Client: A tryptophan sits in the strands of this site, with an arginine-bearing loop and an aspartate-rich loop nearby. The target is a DUF3168 domain-containing protein: MIEPTLALQSAIRSALTASPDVTALVPADHIRSGSTRPEKLPTIIMSNGRTMFLGNASGSQYIARVLLDLHIWALEDGADTAQAIGFAVCTTLKTAPDAADFSFDEFSLPAVRWMRDPDPDLSYTHGVVAIEAVIRWTV

My starting minibinder has 76 residues: QEYDEEEERYFEYLIQMFDYLRNGGYSDRRNSRRFSEEELDEQYDIFEELLEDFLENGRLSPRQRRELRRILRELR

A model of the two together, with the target as the first chain:
């Protein structure tokens, strides 16, 4: 039996760490879950996520909608590094990642939202990539 | 002391983000356009989550913790 948020996080992390475009910009050990604080920059942080159980189908199938945010942080004078990371993430996730234990009924095209740095002297750039999927598995 | 400097840097960033958002996403230094009401709501949602995370997981002085809790009350 799988936990759908953890299963999706694992599939996404595997896809990001396998992507040369992403790992050229963000070391694999900077791609993590947990606290959203910007540490060891640049980083990609997967939020805890939210799972909405959509119901059961015949054949012991379960269906859930999973919402997950990826937080991109970079420390720079401008937004160039963070925007390159965002593009690499969205390109990598333009199609659903490989998954061994579940299948995708839906996988939304990711979109990046940027929080702009109000003070150039404090040089954080923060992006949020919203991930939404409907996943299906059997028990 | 090392952690104090990093925590102080992030603390200052969050304080400045609060002021930025209260001004509708405008900053003289950025010559930026204001957020729409929908965009601003999204920015506040993210900001509130960052505040809650930092209060829970950050290494904060009593002054910093008091200030962030004040801001969080103002958002709610």
């Amino acid at each position: 039996m799988i936990e759908p948020t953890l299963a999706l996080q694992s599939a996404i992390r595997s896809a990001l760490t396998a992507s040369p475009d992403v790992t050229a910009l963000v070391p694999a050990d900077h791609i993590r879950s947990g606290s959203t604080r910007p540490e060891k920059l640049p980083t990609i942080i997967m939020s805890n996520g939210r799972t909405m159980f959509l119901g059961n189908a015949s054949g012991s199938q379960y269906i859930a909608r999973v919402l997950l945010d990826l937080h991109i942080w970079a420390l720079e004078d401008g937004a160039d590094t963070a925007q390159a990371i965002g593009f690499a993430v969205c390109t990598t996730l333009k199609t659903a990642p490989d998954a061994a234990d579940f299948s995708f009924d839906e996988f939304s095209l990711p979109a990046v939202r940027w929080m702009r740095d109000p003070d150039p002297d404090l040089s954080y750039t923060h992006g949020v990539v919203a991930i939404e999927a409907v996943i299906r598995w059997t028990v | 002391q090392e952690y104090d400097e990093e925590e102080e840097r992030y603390f200052e960033y969050l304080i400045q983000m609060f002021d930025y958002l209260r001004n509708g996403g405008y900053s003289d230094r950025r010559n930026s356009r204001r957020f729409s009401e929908e965009e601003l709501d999204e920015q506040y949602d993210i900001f509130e989550e960052l505040l809650e995370d930092f209060l829970e997981n950050g290494r904060l002085s009593p002054r910093q913790r008091r200030e962030l809790r004040r801001i969080l009350r103002e958002l709610r």

Consultant: Every structure and binding effect here is computed, not measured. Mutations are always in the binder, and each round is compared with the template, the best design so far.

Client: What about Arg9Leu + Arg30Asn?

Consultant: Arg9, in helix 1, rests on target Tyr124; loop residue Arg30 forms a salt bridge with target Asp117. The pair is predicted to weaken binding. Leu9 keeps its contact and Asn30 keeps a backbone hydrogen bond, but the salt bridge disappears, a plausible cause.

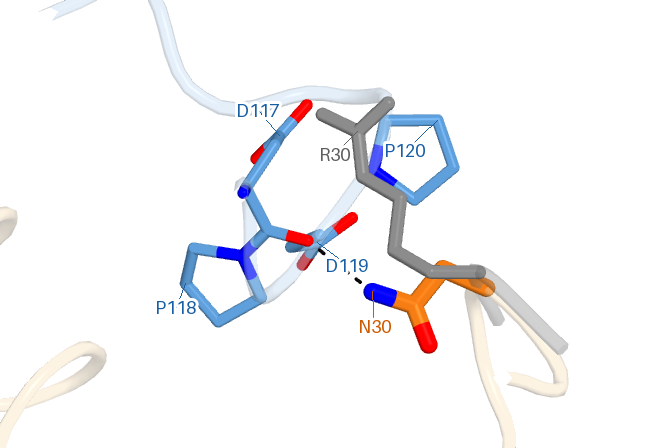
Arg30Asn beside target Asp117 and Pro120, with the old side chain gray, the new one orange and target residues blue. In every panel, a dashed line is a polar contact in that particular model; a bond that most other predictions lack is treated as absent in the text.

Client: Tyr13Phe + Glu42Arg?

Consultant: Tyr13, in helix 1, lies against target Trp73 and Tyr124; Glu42, in helix 2, pairs with target Arg113. Binding is predicted to weaken greatly, with no reliable pose. Arg42 may repel that arginine, though the missing hydroxyl could also matter.

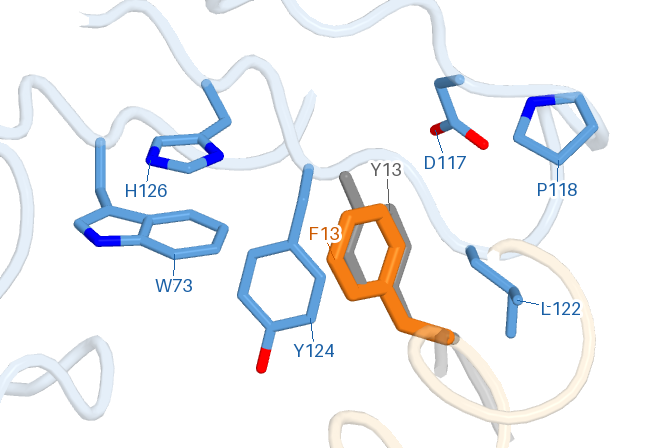
Tyr13Phe near target Trp73 and Tyr124.

Client: Arg9Gly + Tyr20Trp?

Consultant: Arg9 meets target Tyr124, and Tyr20, further along helix 1, meets target Arg116 and Pro118. This is predicted to weaken binding sharply, leaving the placement uncertain. Glycine may loosen the helix, or tryptophan may crowd the target loop.

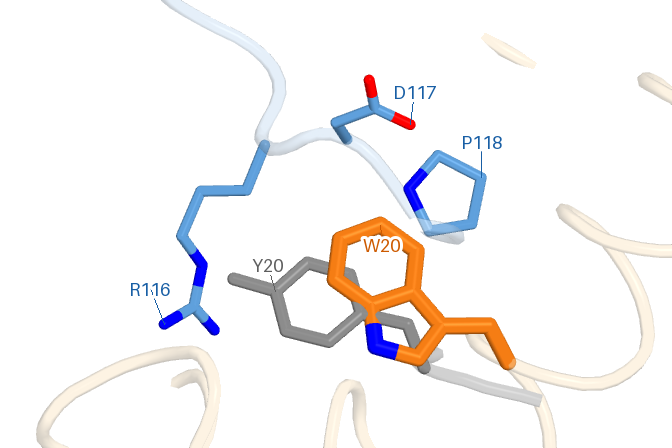
Tyr20Trp beside target Arg116 and Pro118.

Client: Met17Trp + Asn57Thr?

Consultant: Met17, in helix 1, contacts target Met115 and Pro118; Asn57, in helix 2, contacts target Ser35 and Arg37. Much weaker binding is predicted. Without a dependable structure, I can only suggest excess bulk from tryptophan or threonine's poor fit in helices.

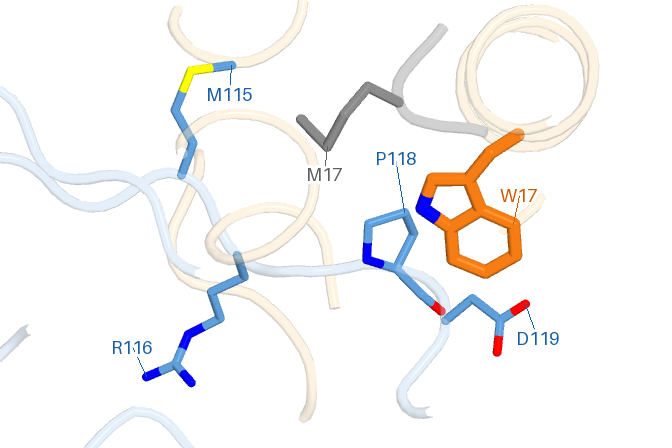
Met17Trp overlaid on the earlier pose, near target Met115 and Pro118.

Client: Tyr10Leu + Ser27Tyr?

Consultant: Tyr10, in helix 1, nestles among target Arg37, Pro38, Trp73 and Tyr124. Loop residue Ser27 hydrogen-bonds to target Pro118's backbone. These mutations are predicted to weaken binding severely, and no clear pose emerges. Leucine may not fill the ring's space, while Tyr27 may be too large.

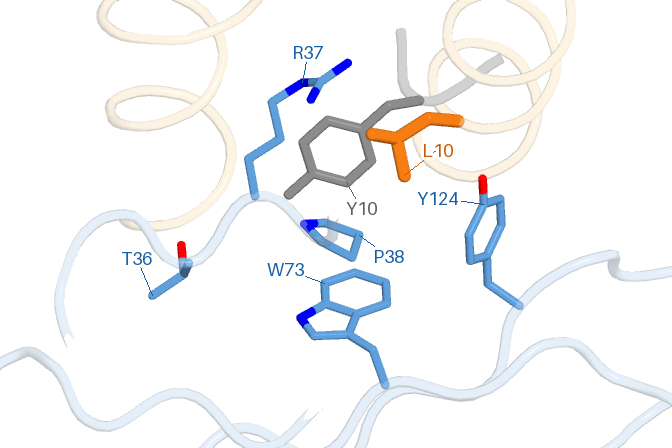
Tyr10Leu among target Arg37, Trp73 and Tyr124.

Client: Ser27Asn + Phe35Lys?

Consultant: Ser27 has that backbone bond; Phe35, also in the loop, has no steady target contact. The pair is predicted to strengthen binding and becomes the template. Asn27 grazes target Asp117 and Asp119, Lys35 grazes target Trp114, and binder Arg29 gains packing on target Asp121. A more polar, positive loop may suit these aspartates, but neither mutation is tested alone.

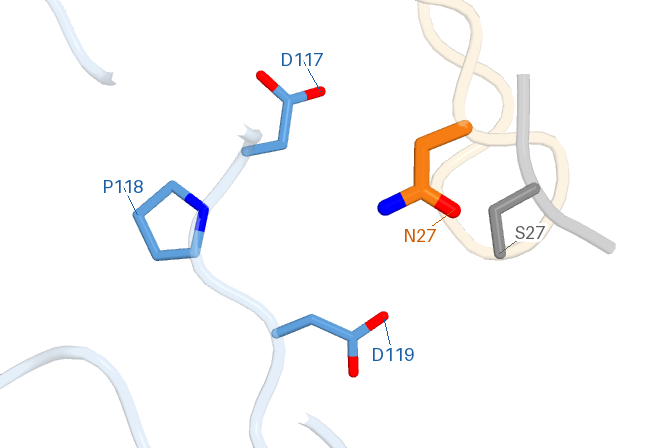
Ser27Asn beside target Asp117 and Asp119.

Client: Leu50Lys + Asp53Ser?

Consultant: Both sit in helix 2. Leu50 covers target Trp73 and His126; Asp53 hydrogen-bonds to target Ser35, Thr36 and Arg37's backbone. Predicted binding weakens drastically, with no trustworthy pose. Burying a charge and shortening a hydrogen-bond acceptor could both be costly.

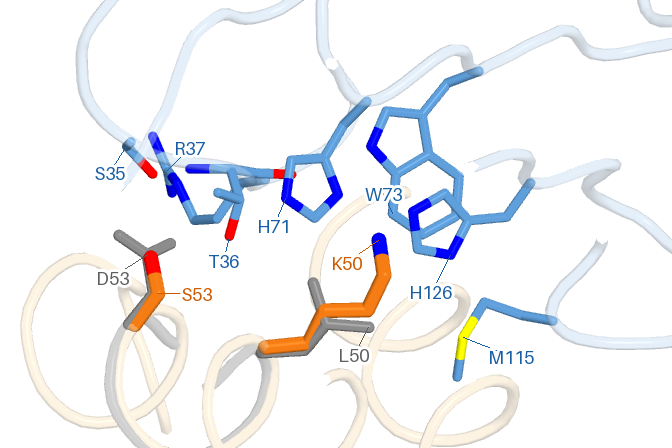
Leu50Lys + Asp53Ser overlaid on the earlier pose, near target Ser35, Thr36, Trp73 and His126.

Client: Tyr10Val + Phe47Asn?

Consultant: Tyr10 occupies its niche beside target Trp73; Phe47, in helix 2, brushes target Met115. This round is predicted to weaken binding greatly, and the arrangement is unresolved. Valine, like leucine, may underfill the niche, and Asn47 could disturb the binder's own packing.

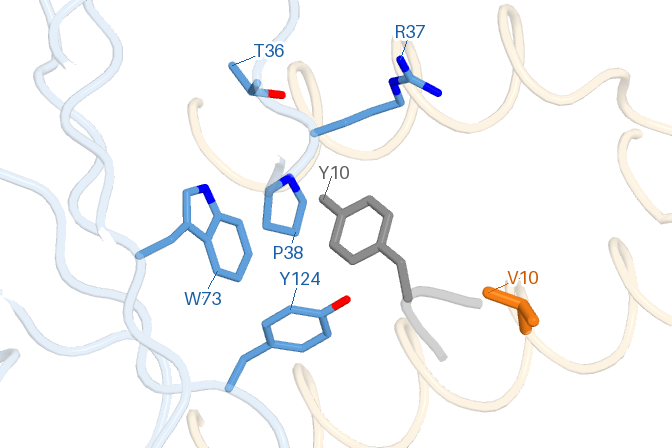
Tyr10Val overlaid on the earlier pose, among target Arg37, Trp73 and Tyr124.

Client: Met17Gln + Glu42Arg?

Consultant: Met17 now lies against target Met115 and Arg116, while Glu42 pairs with target Arg113. Binding is expected to weaken sharply, without a credible pose. Charge reversal is again a suspect, though not isolated.

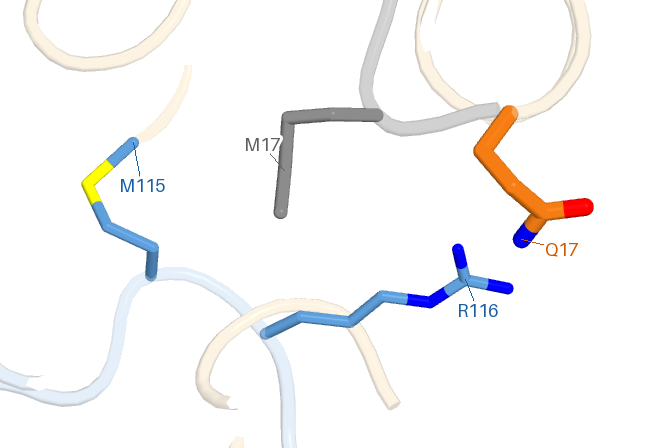
Met17Gln overlaid on the earlier pose, beside target Met115 and Arg116.

Client: Arg9Phe + Gln43Leu?

Consultant: Arg9 touches target Ser123 and Tyr124. Gln43, in helix 2, rests on target Met115 and hydrogen-bonds to target Trp114's backbone. The prediction is far weaker binding, with uncertain geometry. Leucine's side chain cannot make that bond, which may contribute.

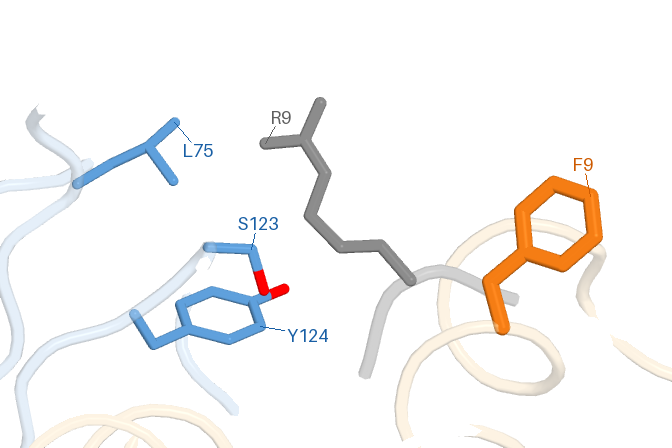
Arg9Phe overlaid on the earlier pose, near target Ser123 and Tyr124.

Client: Tyr13Leu + Arg29His?

Consultant: Tyr13 meets target Trp73 and Tyr124; loop residue Arg29 forms salt bridges with target Asp119 and Asp121. Together they are predicted to weaken binding severely. No pose is convincing, but leucine lacks the flat ring, and histidine is short and mostly uncharged.

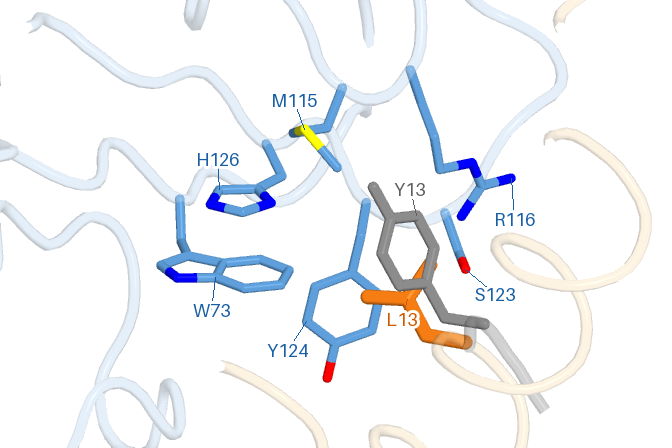
Tyr13Leu near target Trp73 and Tyr124.

Client: Phe47Ile + Glu49Phe?

Consultant: Phe47 skims target Met115; Glu49, also in helix 2, sits near the like charge of target Asp69. Predicted binding is essentially unchanged, so the template stays. Ile47 settles against target Met115 and Phe49 against target Thr36, perhaps offset by losses such as binder Asp53's bond to target Arg37.

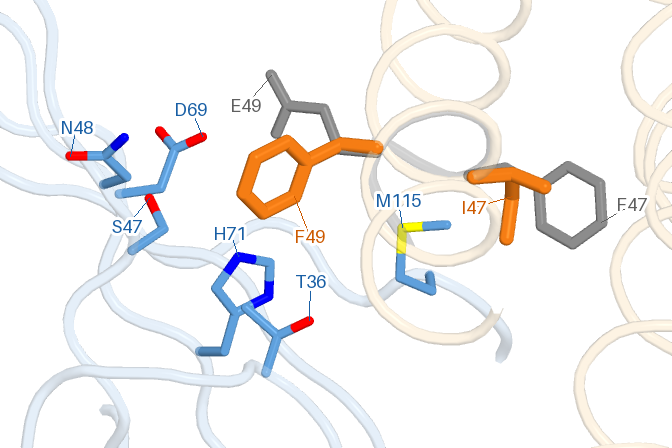
Phe47Ile + Glu49Phe near target Thr36, Asp69 and Met115.

Client: Gln16Asn + Arg59Ala?

Consultant: Gln16, in helix 1, lightly touches target Arg116 and Leu122; loop residue Arg59 is near target Arg37. The change is predicted to weaken binding, despite removing a like charge. Asn16 grazes target Pro118 and Leu122, while binder Met17 and Tyr20 lose their packing on target Arg116, possibly explaining the decline.

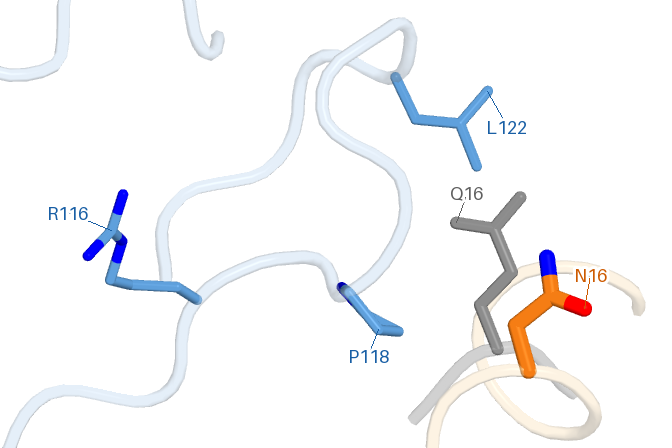
Gln16Asn near target Arg116, Pro118 and Leu122.

Client: Lys35Trp + Phe54Tyr?

Consultant: Lys35 just reaches target Trp114; Phe54, in helix 2, leans on target Arg37. Binding is predicted to weaken greatly. The pose is too uncertain for contacts to explain why.

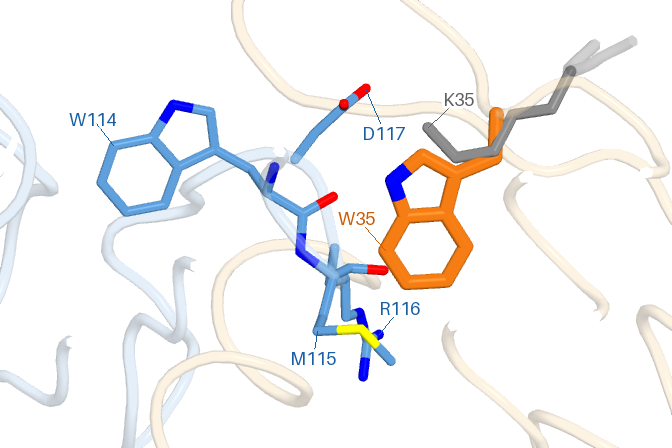
Lys35Trp overlaid on the earlier pose, near target Trp114 and Arg116.

Client: Asp53Ala + Gly58Ser?

Consultant: Asp53 hydrogen-bonds along target Ser35 to Arg37, and loop residue Gly58 brushes that arginine. These are predicted to weaken binding. Neither replacement holds a steady contact, and the binder shifts, breaking its Glu7 salt bridge with target Arg37. Asp53 may therefore help set the pose.

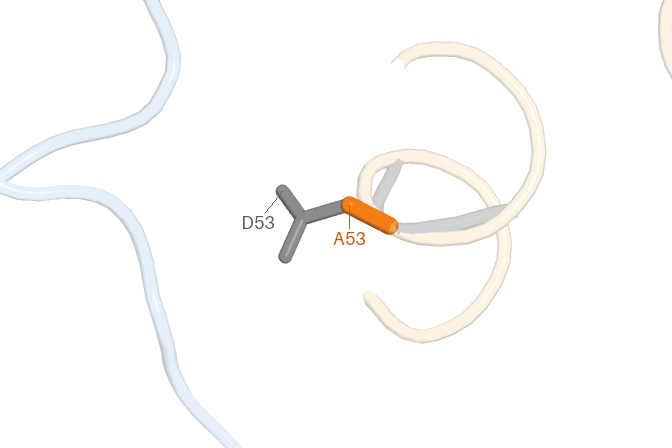
Asp53Ala, with the old binder laid onto the new pose and no target residue close enough to draw.

Client: Arg30Lys + Gly58Tyr?

Consultant: Arg30 rests on target Asp117 and hydrogen-bonds to target Pro118's backbone; Gly58 skims target Arg37. Modelled binding weakens sharply. Tyr58 lies against that arginine, but Lys30 only grazes target Arg116, and binder Arg29 loses target Asp121. Charge alone may not replace arginine's hydrogen bonding, or the loop may need glycine's flexibility.

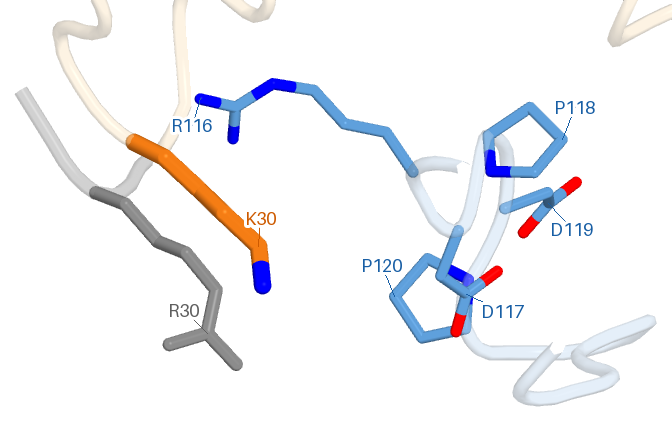
Arg30Lys beside target Arg116, Asp117 and Pro118.

Client: Glu7Asp + Met17Gln?

Consultant: Glu7, in helix 1, pairs with target Arg37; Met17 contacts target Met115 and Arg116. This is predicted to strengthen binding, and both mutations are kept. Asp7 preserves the salt bridge, Gln17 hydrogen-bonds to target Arg116, and binder Gln16 and Gln43 gain bonds to the target backbone. That polar network may explain the gain. Since Gln17 is tolerated here, Glu42Arg looks the likelier problem in their earlier pairing.

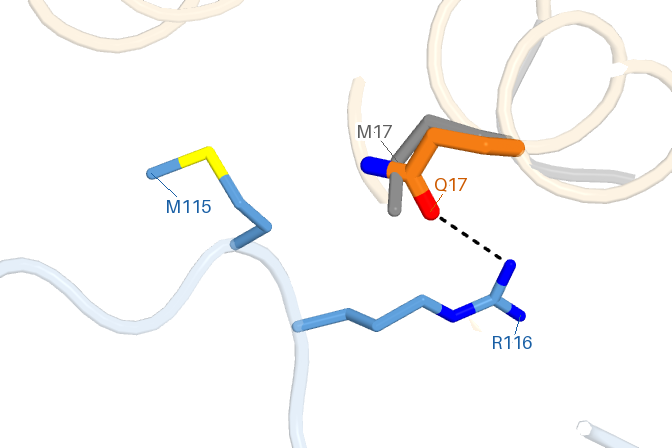
Met17Gln beside target Met115 and Arg116.

Client: Which design is best overall?

Consultant: The one carrying Glu7Asp + Met17Gln + Ser27Asn + Phe35Lys, confidently modelled and predicted to bind far more strongly than the start: QEYDEEDERYFEYLIQQFDYLRNGGYNDRRNSRRKSEEELDEQYDIFEELLEDFLENGRLSPRQRRELRRILRELR

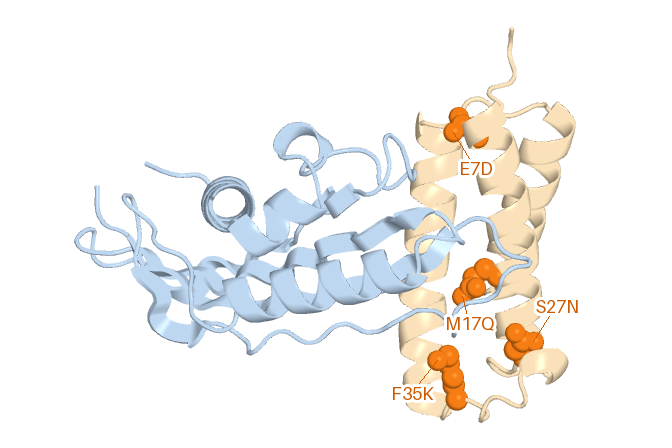
The final complex, with the target pale blue, the binder pale orange and side chains that differ from the start as orange spheres.

Client: What does this target want from a binder?

Consultant: The predictions favor aromatic rings at binder positions 10 and 13 against target Trp73 and Tyr124, with hydrophobic Ile46 and Leu50 on the strands. Around these they favor complementary charges: Asp7 for target Arg37, Glu42 for target Arg113, and Arg29 for target Asp119 and Asp121. Binder Gln16, Gln17, Asn27, Arg30, Gln43 and Asp53 supply hydrogen bonds.

They argue against shrinking those rings, charging position 50, reversing Glu42, removing Asp53's carboxylate or adding bulky aromatics at 17, 27 and 35. Because every mutation comes paired, these single-position preferences remain inferences.